# Nanobody substitutions against a minor capsid protein

The target is a minor capsid protein from Bacillales, or possibly one domain of it.

Target sequence: MVRPIPKQLLIHSVQYREYEQNERWGERWLDIVPVINVLVKPSTSLTVTATGEQVNSQSILFLDAKYSKPFVEMKEKSEVIFNGRTMKVNKVSPFYTFDGDLPHHYEVELI

Starting nanobody, numbered sequentially along the chain: QVQLQESGGGLVQPGGSLRLSCAASGTTVGSYSMGWYRQAPGKERELVASIYSDGDTSYAESVEGRFTISRDNVKNTLYLQMNSLKPEDTAMYYCRDQRSGSWGQGTQVTVSS

Predicted starting complex, target first:
């Protein structure tokens, strides 16, 4: 049994612009959606983008299924805006409970 | 696999009302966040209303006080009641399971005088 991320840790709000690609219009970003009750932690880990470029991550963003509003599986190449800083979603890692087939939370690597 | 089917759109005069429905399968309405989005021609798709697992709701400023999101967990259906409709509400309206990112095919709302 896995408990939610404690709400007292989910002190941040971000603005999220989801990346979308389809055959009719190619690439676009959706309008801004506020996402509240999240945690943005600084990070300097070395990571690799989808194109193979080595970069340092700027932050890890945590979303919790119980508390984050909305609880969203963020998409790669989407924009996350926090404290006036625009970052890109590089990697989204879902975490599951033992007896659940839906994510308990996400860890989102921002670059 | 999440499947969402919107209905209830149509042509309506300014000041009129419509109720949109979104029948869901492959997900439980009420387990995670769900929302209604809209897209007018030439504009980005925007979030209009959300309902969260705890029953809280939120609305875009442009529709607050006029639109109401709700759900019926027995019917596994999401609703959007739209009152006091304006020409600027004209758009394709989409139901979305916000966790998975799954979309419905949309239902057209046209507000014209």
């Amino acid at each position: 049994m896995v408990r939610p991320i404690p709400k007292q840790l989910l002190i941040h709000s971000v603005q999220y612009r989801e990346y979308e690609q389809n055959e009719r219009w190619g690439e676009r970003w959706l309008d801004i959606v506020p996402v509240i009750n999240v945690l943005v932690k600084p990070s300097t880990s070395l990571t690799v983008t989808a194109t193979g470029e080595q970069v340092n991550s700027q932050s890890i963003l945590f979303l919790d299924a119980k508390y984050s509003k909305p609880f969203v599986e963020m998409k790669e190449k989407s924009e996350v805006i926090f404290n006036g800083r625009t970052m890109k979603v590089n990697k989204v890692s879902p975490f599951y409970t033992f007896d659940g087939d839906l994510p308990h939370h996400y860890e989102v690597e921002l670059i | 696999q999440v499947q969402l089917q919107e209905s209830g759109g149509g042509l309506v005069q300014p000041g009129g009302s419509l109720r949109l429905s979104c029948a869901a399968s492959g997900t439980t309405v009420g387990s995670y966040s769900m929302g209604w989005y809209r897209q007018a021609p030439g504009k980005e798709r925007e979030l209009v209303a959300s309902i969260y697992s705890d029953g809280d709701t939120s609305y875009a400023e442009s529709v607050e006080g006029r639109f109401t999101i709700s759900r019926d967990n027995v019917k596994n259906t999401l609703y959007l009641q739209m009152n006091s409709l304006k020409p600027e509400d004209t758009a394709m309206y989409y139901c979305r399971d916000q966790r998975s990112g799954s979309w419905g095919q949309g239902t057209q709302v046209t507000v014209s005088s």

All structures and binding outcomes here are computer predictions, with none measured by experiment.

## Trial 1: Y32S and D54S

In the nanobody's CDR1, Y32 lies against target A65, F71 and L102 and hydrogen-bonds to the P103 backbone. In CDR2, D54 forms a salt bridge with target K69. What happens when both become serine?

Result: Predicted binding is much weaker, with no reliable pose. Losing a ring and a charge together may remove too much, so the starting design remains the parent sequence.

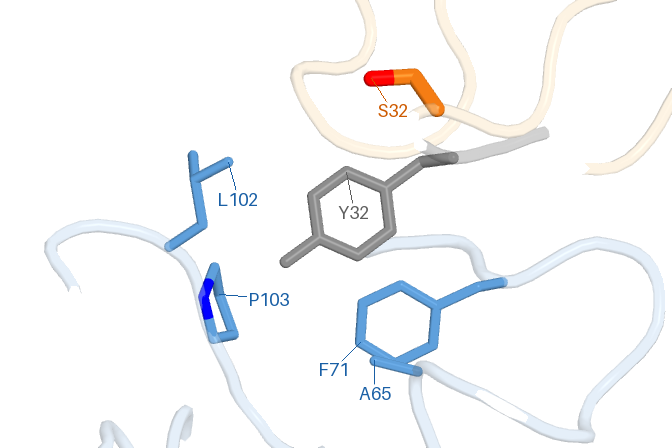
Y32S overlaid on the parent pose near target A65, F71, L102 and P103, with the old side chain gray, the new one orange and target residues blue. Dashes in these pictures mark polar contacts in a single prediction; the description keeps to bonds found in a majority of the models.

## Trial 2: Q98F and R99Q

In CDR3, Q98 rests on target P70, while R99 contacts F71 and P103 and makes backbone hydrogen bonds with F71 and E73. How do phenylalanine and glutamine fare here?

Result: The variant underperforms badly in silico and is dropped. Its placement is uncertain, though either substitution could disturb the backbone pairing.

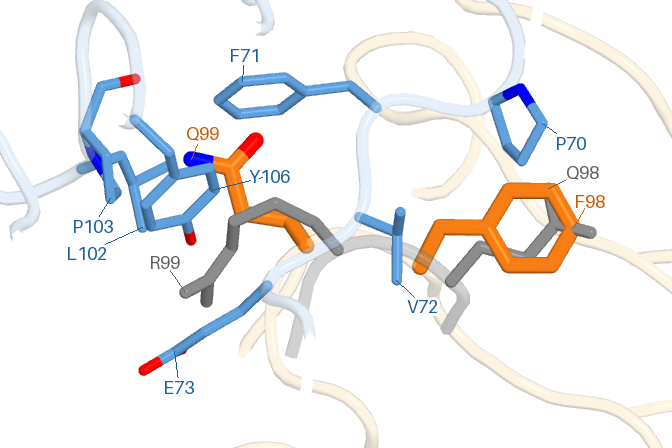
Q98F and R99Q overlaid on the parent pose near target P70, F71, E73 and P103.

## Trial 3: Y32S and Y52D

Y32 covers the hydrophobic patch around target F71, and CDR2's Y52 leans on target K69 and P70. What if both tyrosines give way to short polar residues?

Result: The predicted effect is strongly negative, and the parent sequence stays. No dependable pose emerges; aspartate may be too short to replace the packing at 52.

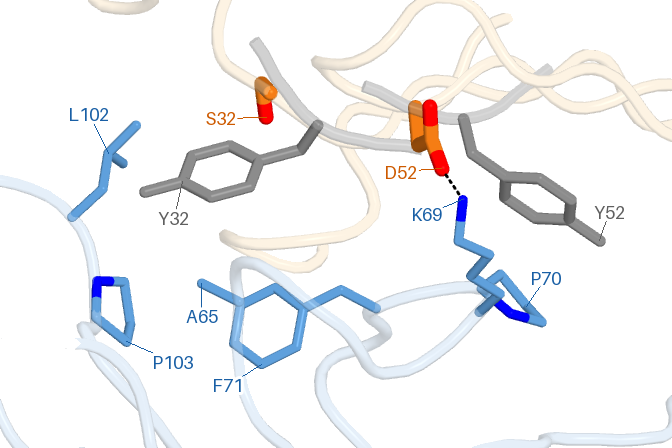
Y32S and Y52D beside target K69, P70, F71 and L102.

## Trial 4: S53N and R96Y

CDR2's S53 only grazes target A65 and K66, whereas CDR3's R96 forms a salt bridge with target E18. What do asparagine and tyrosine do?

Result: Predicted binding weakens sharply, leaving no clear pose, and neither is kept. Tyrosine cannot supply the charge that pairs with E18, a plausible cost.

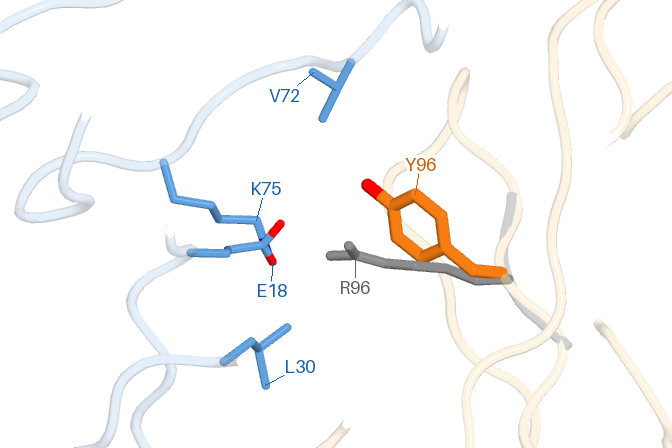
R96Y overlaid on the parent pose near target E18, L30, V72 and K75.

## Trial 5: S53R and D54N

S53 sits at the edge of target K66, and D54 pairs with target K69. How does the target respond to a more positive CDR2?

Result: This pair underperforms in silico and is set aside. The pose is unresolved, but the nearby lysines may repel the added arginine.

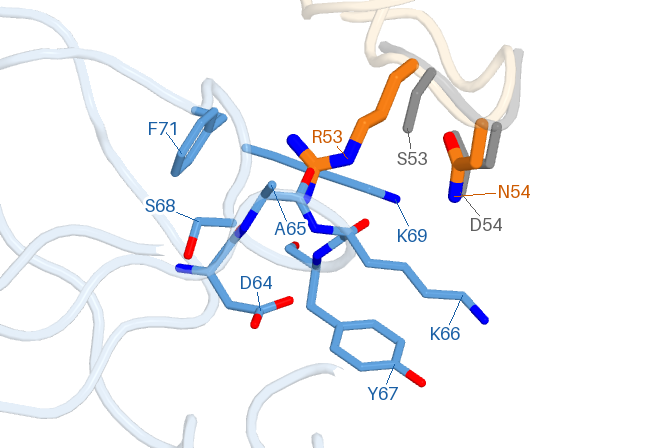
S53R and D54N overlaid on the parent pose near target A65, K66 and K69.

## Trial 6: Q98M and S100R

Q98 contacts target P70, and S100, also in CDR3, just brushes target E73. What comes of methionine and arginine?

Result: Predicted binding is stronger, and both enter the parent sequence. M98 still rests on P70, and R100 hydrogen-bonds to the target K75 backbone. Binder R96 and W103 gain polar contacts with target E20, and R99 with target Y106, while Y32 leaves A65. A less polar partner for proline and a longer reach at 100 could both contribute.

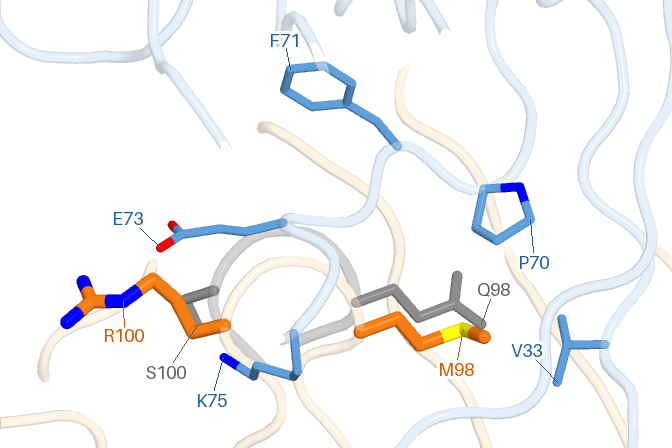
Q98M and S100R beside target P70, F71, E73 and K75.

## Trial 7: D54L and D56S

Both CDR2 aspartates form salt bridges with target K69. What follows when both are neutralized?

Result: The predicted effect is heavily negative, with no trustworthy pose, so both aspartates stay. K69 may need at least one acidic neighbor.

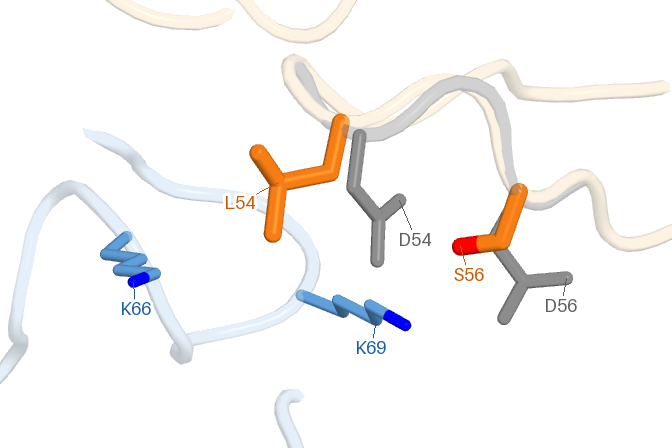
D54L and D56S overlaid on the parent pose near target K66 and K69.

## Trial 8: Y32S and S33T

Y32 still contacts target F71, L102 and P103. Next to it, S33 touches target P70 and hydrogen-bonds to the F71 backbone. How does shrinking one and branching the other play out?

Result: In silico, the variant underperforms by a wide margin and is discarded. No firm pose appears; threonine's extra methyl might crowd the backbone contact.

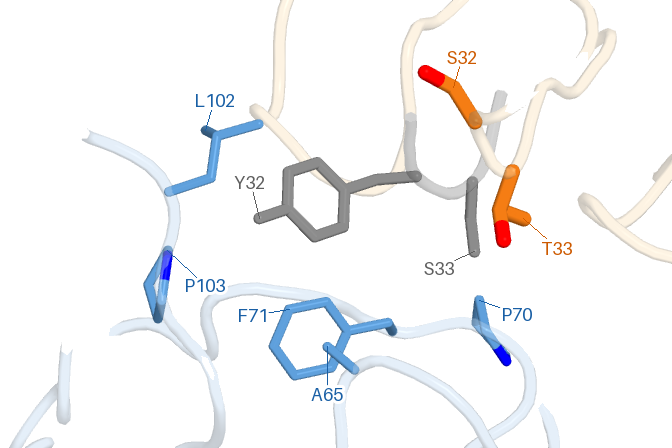
Y32S and S33T beside target P70, F71, L102 and P103.

## Trial 9: Y32S and Y52E

Y32 lies on target F71 and L102, and Y52 on target K69 and P70. What happens with serine and glutamate in their places?

Result: The variant outperforms in silico and becomes the parent sequence. S32 makes no lasting contact, so its former ring is dispensable here. E52 keeps the packing on K69 and P70, probably helped by its length and its negative charge near lysine. Framework E44 and R45 gain salt bridges with target R28 and E20, respectively, while R96 loses E20. Trial 3 used a different parent sequence, so it is no clean comparison of aspartate with glutamate.

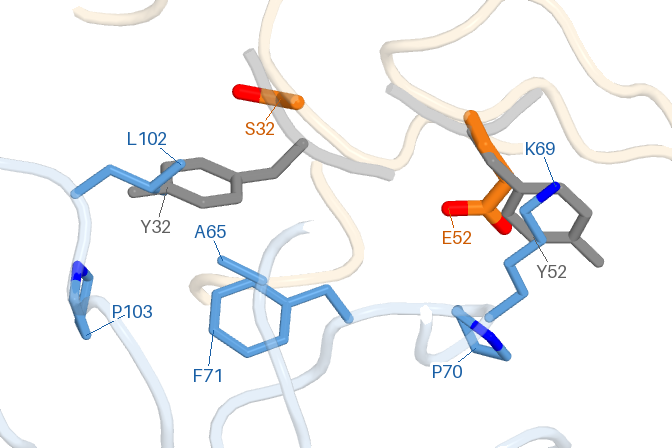
Y32S and Y52E beside target K69, P70, F71 and L102.

## Trial 10: S31A and R99T

CDR1's S31 skims target L102. R99 now lies on target F71 and L102, pairs backbones with E73 and hydrogen-bonds to Y106. What do two smaller residues bring?

Result: Predicted binding is weaker, and neither carries forward. A31 remains marginal. T99 keeps the packing and pairing, trading Y106 for a hydrogen bond to the F71 backbone. Binder R100 shifts from target K75 to D101 and L102, and the framework loses contact with target W25. These mixed changes do not clearly explain the decline.

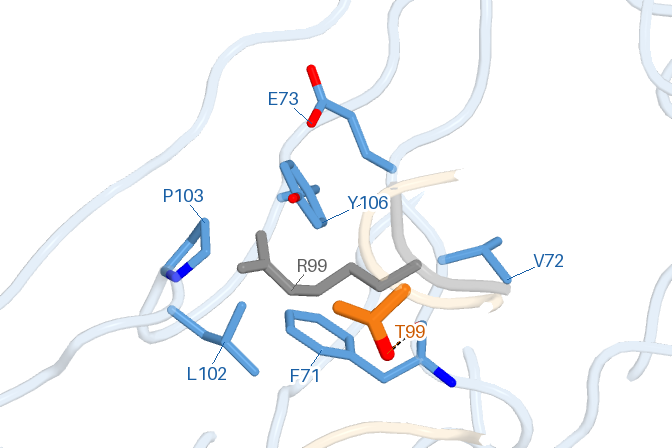
R99T beside target F71, E73, L102 and Y106.

## Trial 11: R96S and R99Q

R96 pairs with target E18, and R99 contacts target F71, E73, L102 and Y106. What if CDR3 gives up both charges?

Result: A large negative effect is predicted, and the parent sequence stands. No pose is convincing. As in trial 4, losing the E18 salt bridge is a suspect, though R99Q also featured in trial 2.

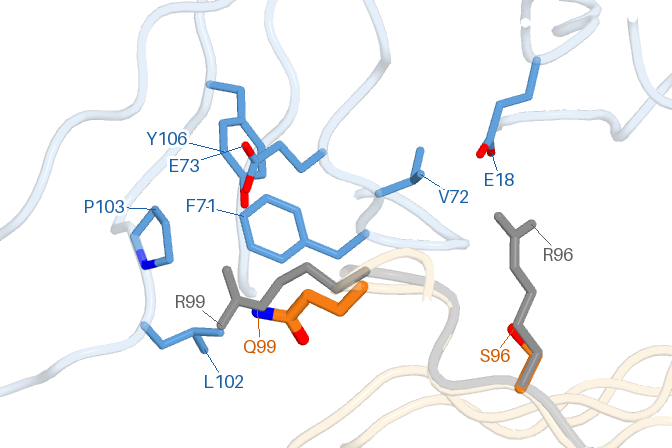
R96S and R99Q overlaid on the parent pose near target E18, F71, E73 and Y106.

## Trial 12: R99H and R100S

R99 sits on target F71 and L102, and R100 hydrogen-bonds to the target K75 backbone. How do histidine and a return to serine compare?

Result: Predicted binding is far weaker, without a settled pose, and both arginines remain. Serine probably lacks the reach, and histidine's ring may fit the patch poorly.

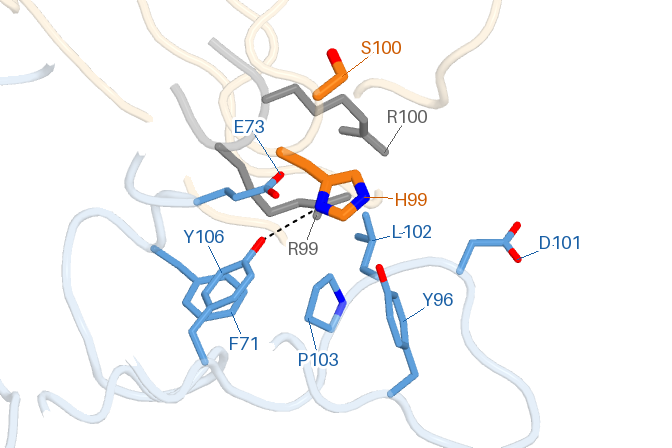
R99H and R100S beside target F71, E73, D101 and L102.

## Trial 13: S31N and S33T

S31 hardly meets target L102, while S33 touches target P70 and bonds to the F71 backbone. What does slightly enlarging both do?

Result: The pair greatly underperforms in silico, has no reliable pose and is dropped. This echoes trial 8, suggesting limited room at 33.

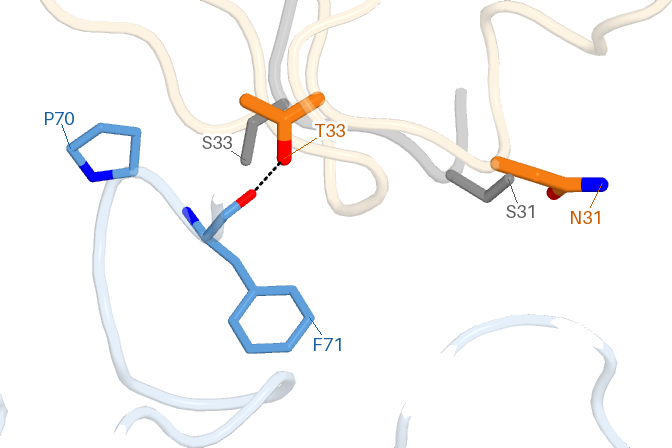
S31N and S33T with target P70 and F71.

## Trial 14: S31N and S33N

The same serines face target L102 and the P70–F71 stretch. What about asparagine at both?

Result: The predicted effect is strongly negative, and the serines stay. With the pose undetermined, crowding at 33 remains plausible, but S31N could share the responsibility.

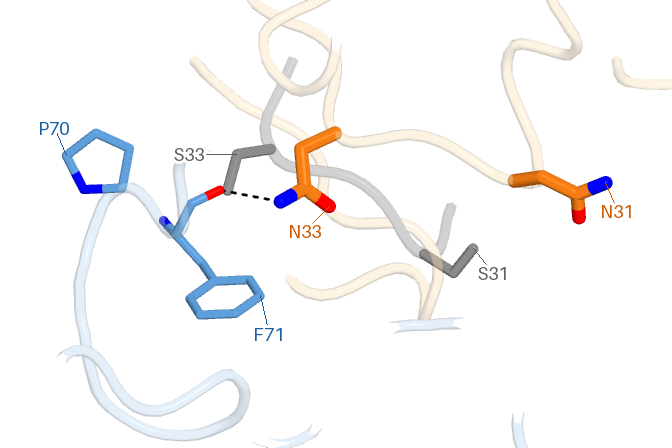
S31N and S33N with target P70 and F71.

## Trial 15: E52D and R100P

E52 lies along target K69 and P70, and R100 bonds to the target K75 backbone. What follows from a shorter acid and a proline?

Result: Predicted binding becomes much weaker, with no credible pose, and the parent sequence is unchanged. Aspartate may fall short of its partners, while proline could distort CDR3.

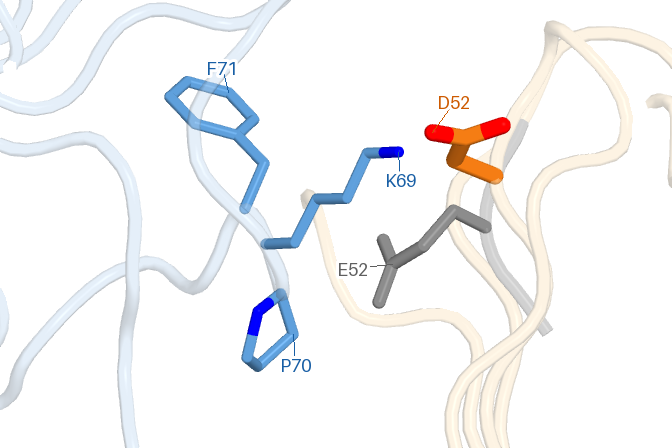
E52D beside target K69, P70 and F71.

## Trial 16: D54Y and R99V

D54 pairs with target K69, and R99 contacts target F71, E73, L102 and Y106. What happens when these charges become tyrosine and valine?

Result: The predicted effect is positive, and both join the parent sequence. Y54 settles against target A65 and K66, and V99 against F71, L102 and P103. The salt bridge at 54 and the hydrogen bonds at 99 disappear, so added nonpolar packing may compensate, with E52 and D56 still beside K69. Framework E44 and R45 give up their R28 and E20 salt bridges and gain contacts with target D31.

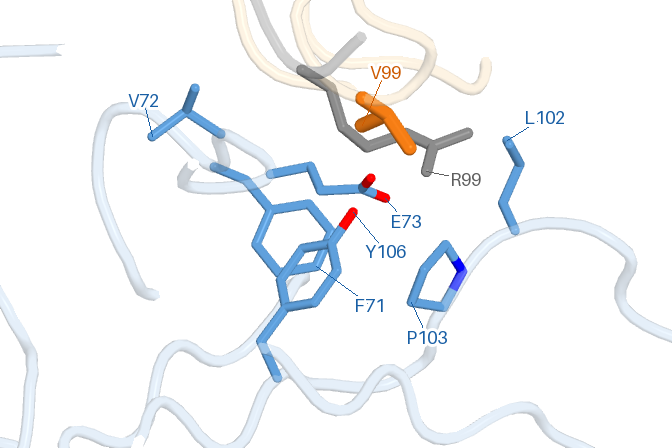
R99V beside target F71, L102, P103 and Y106.

## Trial 17: E52W and V99M

E52 touches target K69 and P70 and now hydrogen-bonds to the F71 backbone. V99 nestles against target F71, L102 and P103. How do larger hydrophobic residues fare?

Result: The variant underperforms severely in silico and is not kept. No clear pose is found. Tryptophan may be too bulky at 52; length alone hardly accounts for methionine, since arginine fitted at 99.

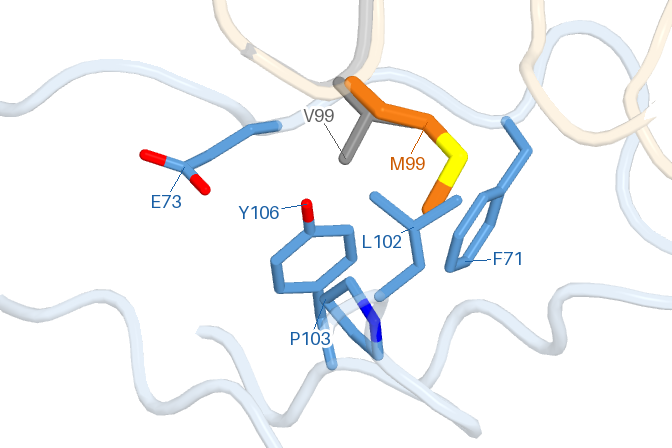
V99M overlaid on the parent pose near target F71, L102 and P103.

## What this target wants from a binder

The best design comes from trial 16 and carries Y32S, Y52E, D54Y, Q98M, R99V and S100R. Its predicted binding is much stronger than the starting design's, with a confidently modelled interface.

Final sequence: QVQLQESGGGLVQPGGSLRLSCAASGTTVGSSSMGWYRQAPGKERELVASIESYGDTSYAESVEGRFTISRDNVKNTLYLQMNSLKPEDTAMYYCRDMVRGSWGQGTQVTVSS

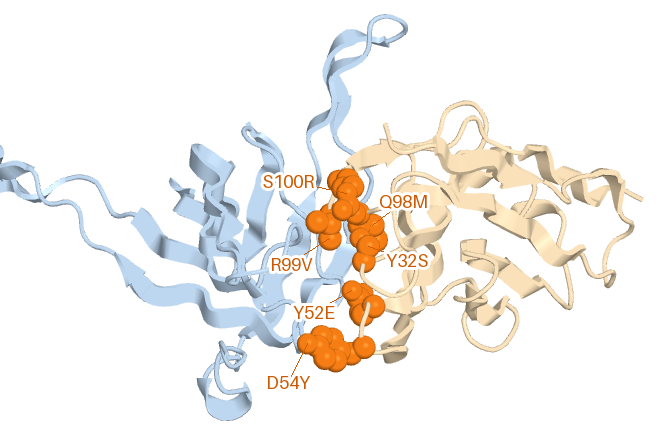
The final complex, with the target pale blue, the binder pale orange and side chains that differ from the start as orange spheres.

Substitutions came in pairs, so individual preferences are inferences. In CDR3, the predictions favor nonpolar packing: M98 on target P70 and V72, with backbone pairing to E73, and V99 on F71, L102 and P103. Arginines flank them, R96 pairing with target E18 and R100 now with D101.

In CDR1 and CDR2, they favor a small serine at 33 and glutamate at 52, both bonding to the target F71 backbone, tyrosine at 54 against A65 and K66, and aspartate at 56 beside K69. The unchanged framework also contributes: Y37 and W103 contact target L30, L47 meets V33, E44 pairs with R17, and R45 bonds to the D31 backbone.

The predictions discourage enlarging S33, replacing R96 or R100, putting aspartate or tryptophan at 52, and leaving target K69 without an acidic neighbor.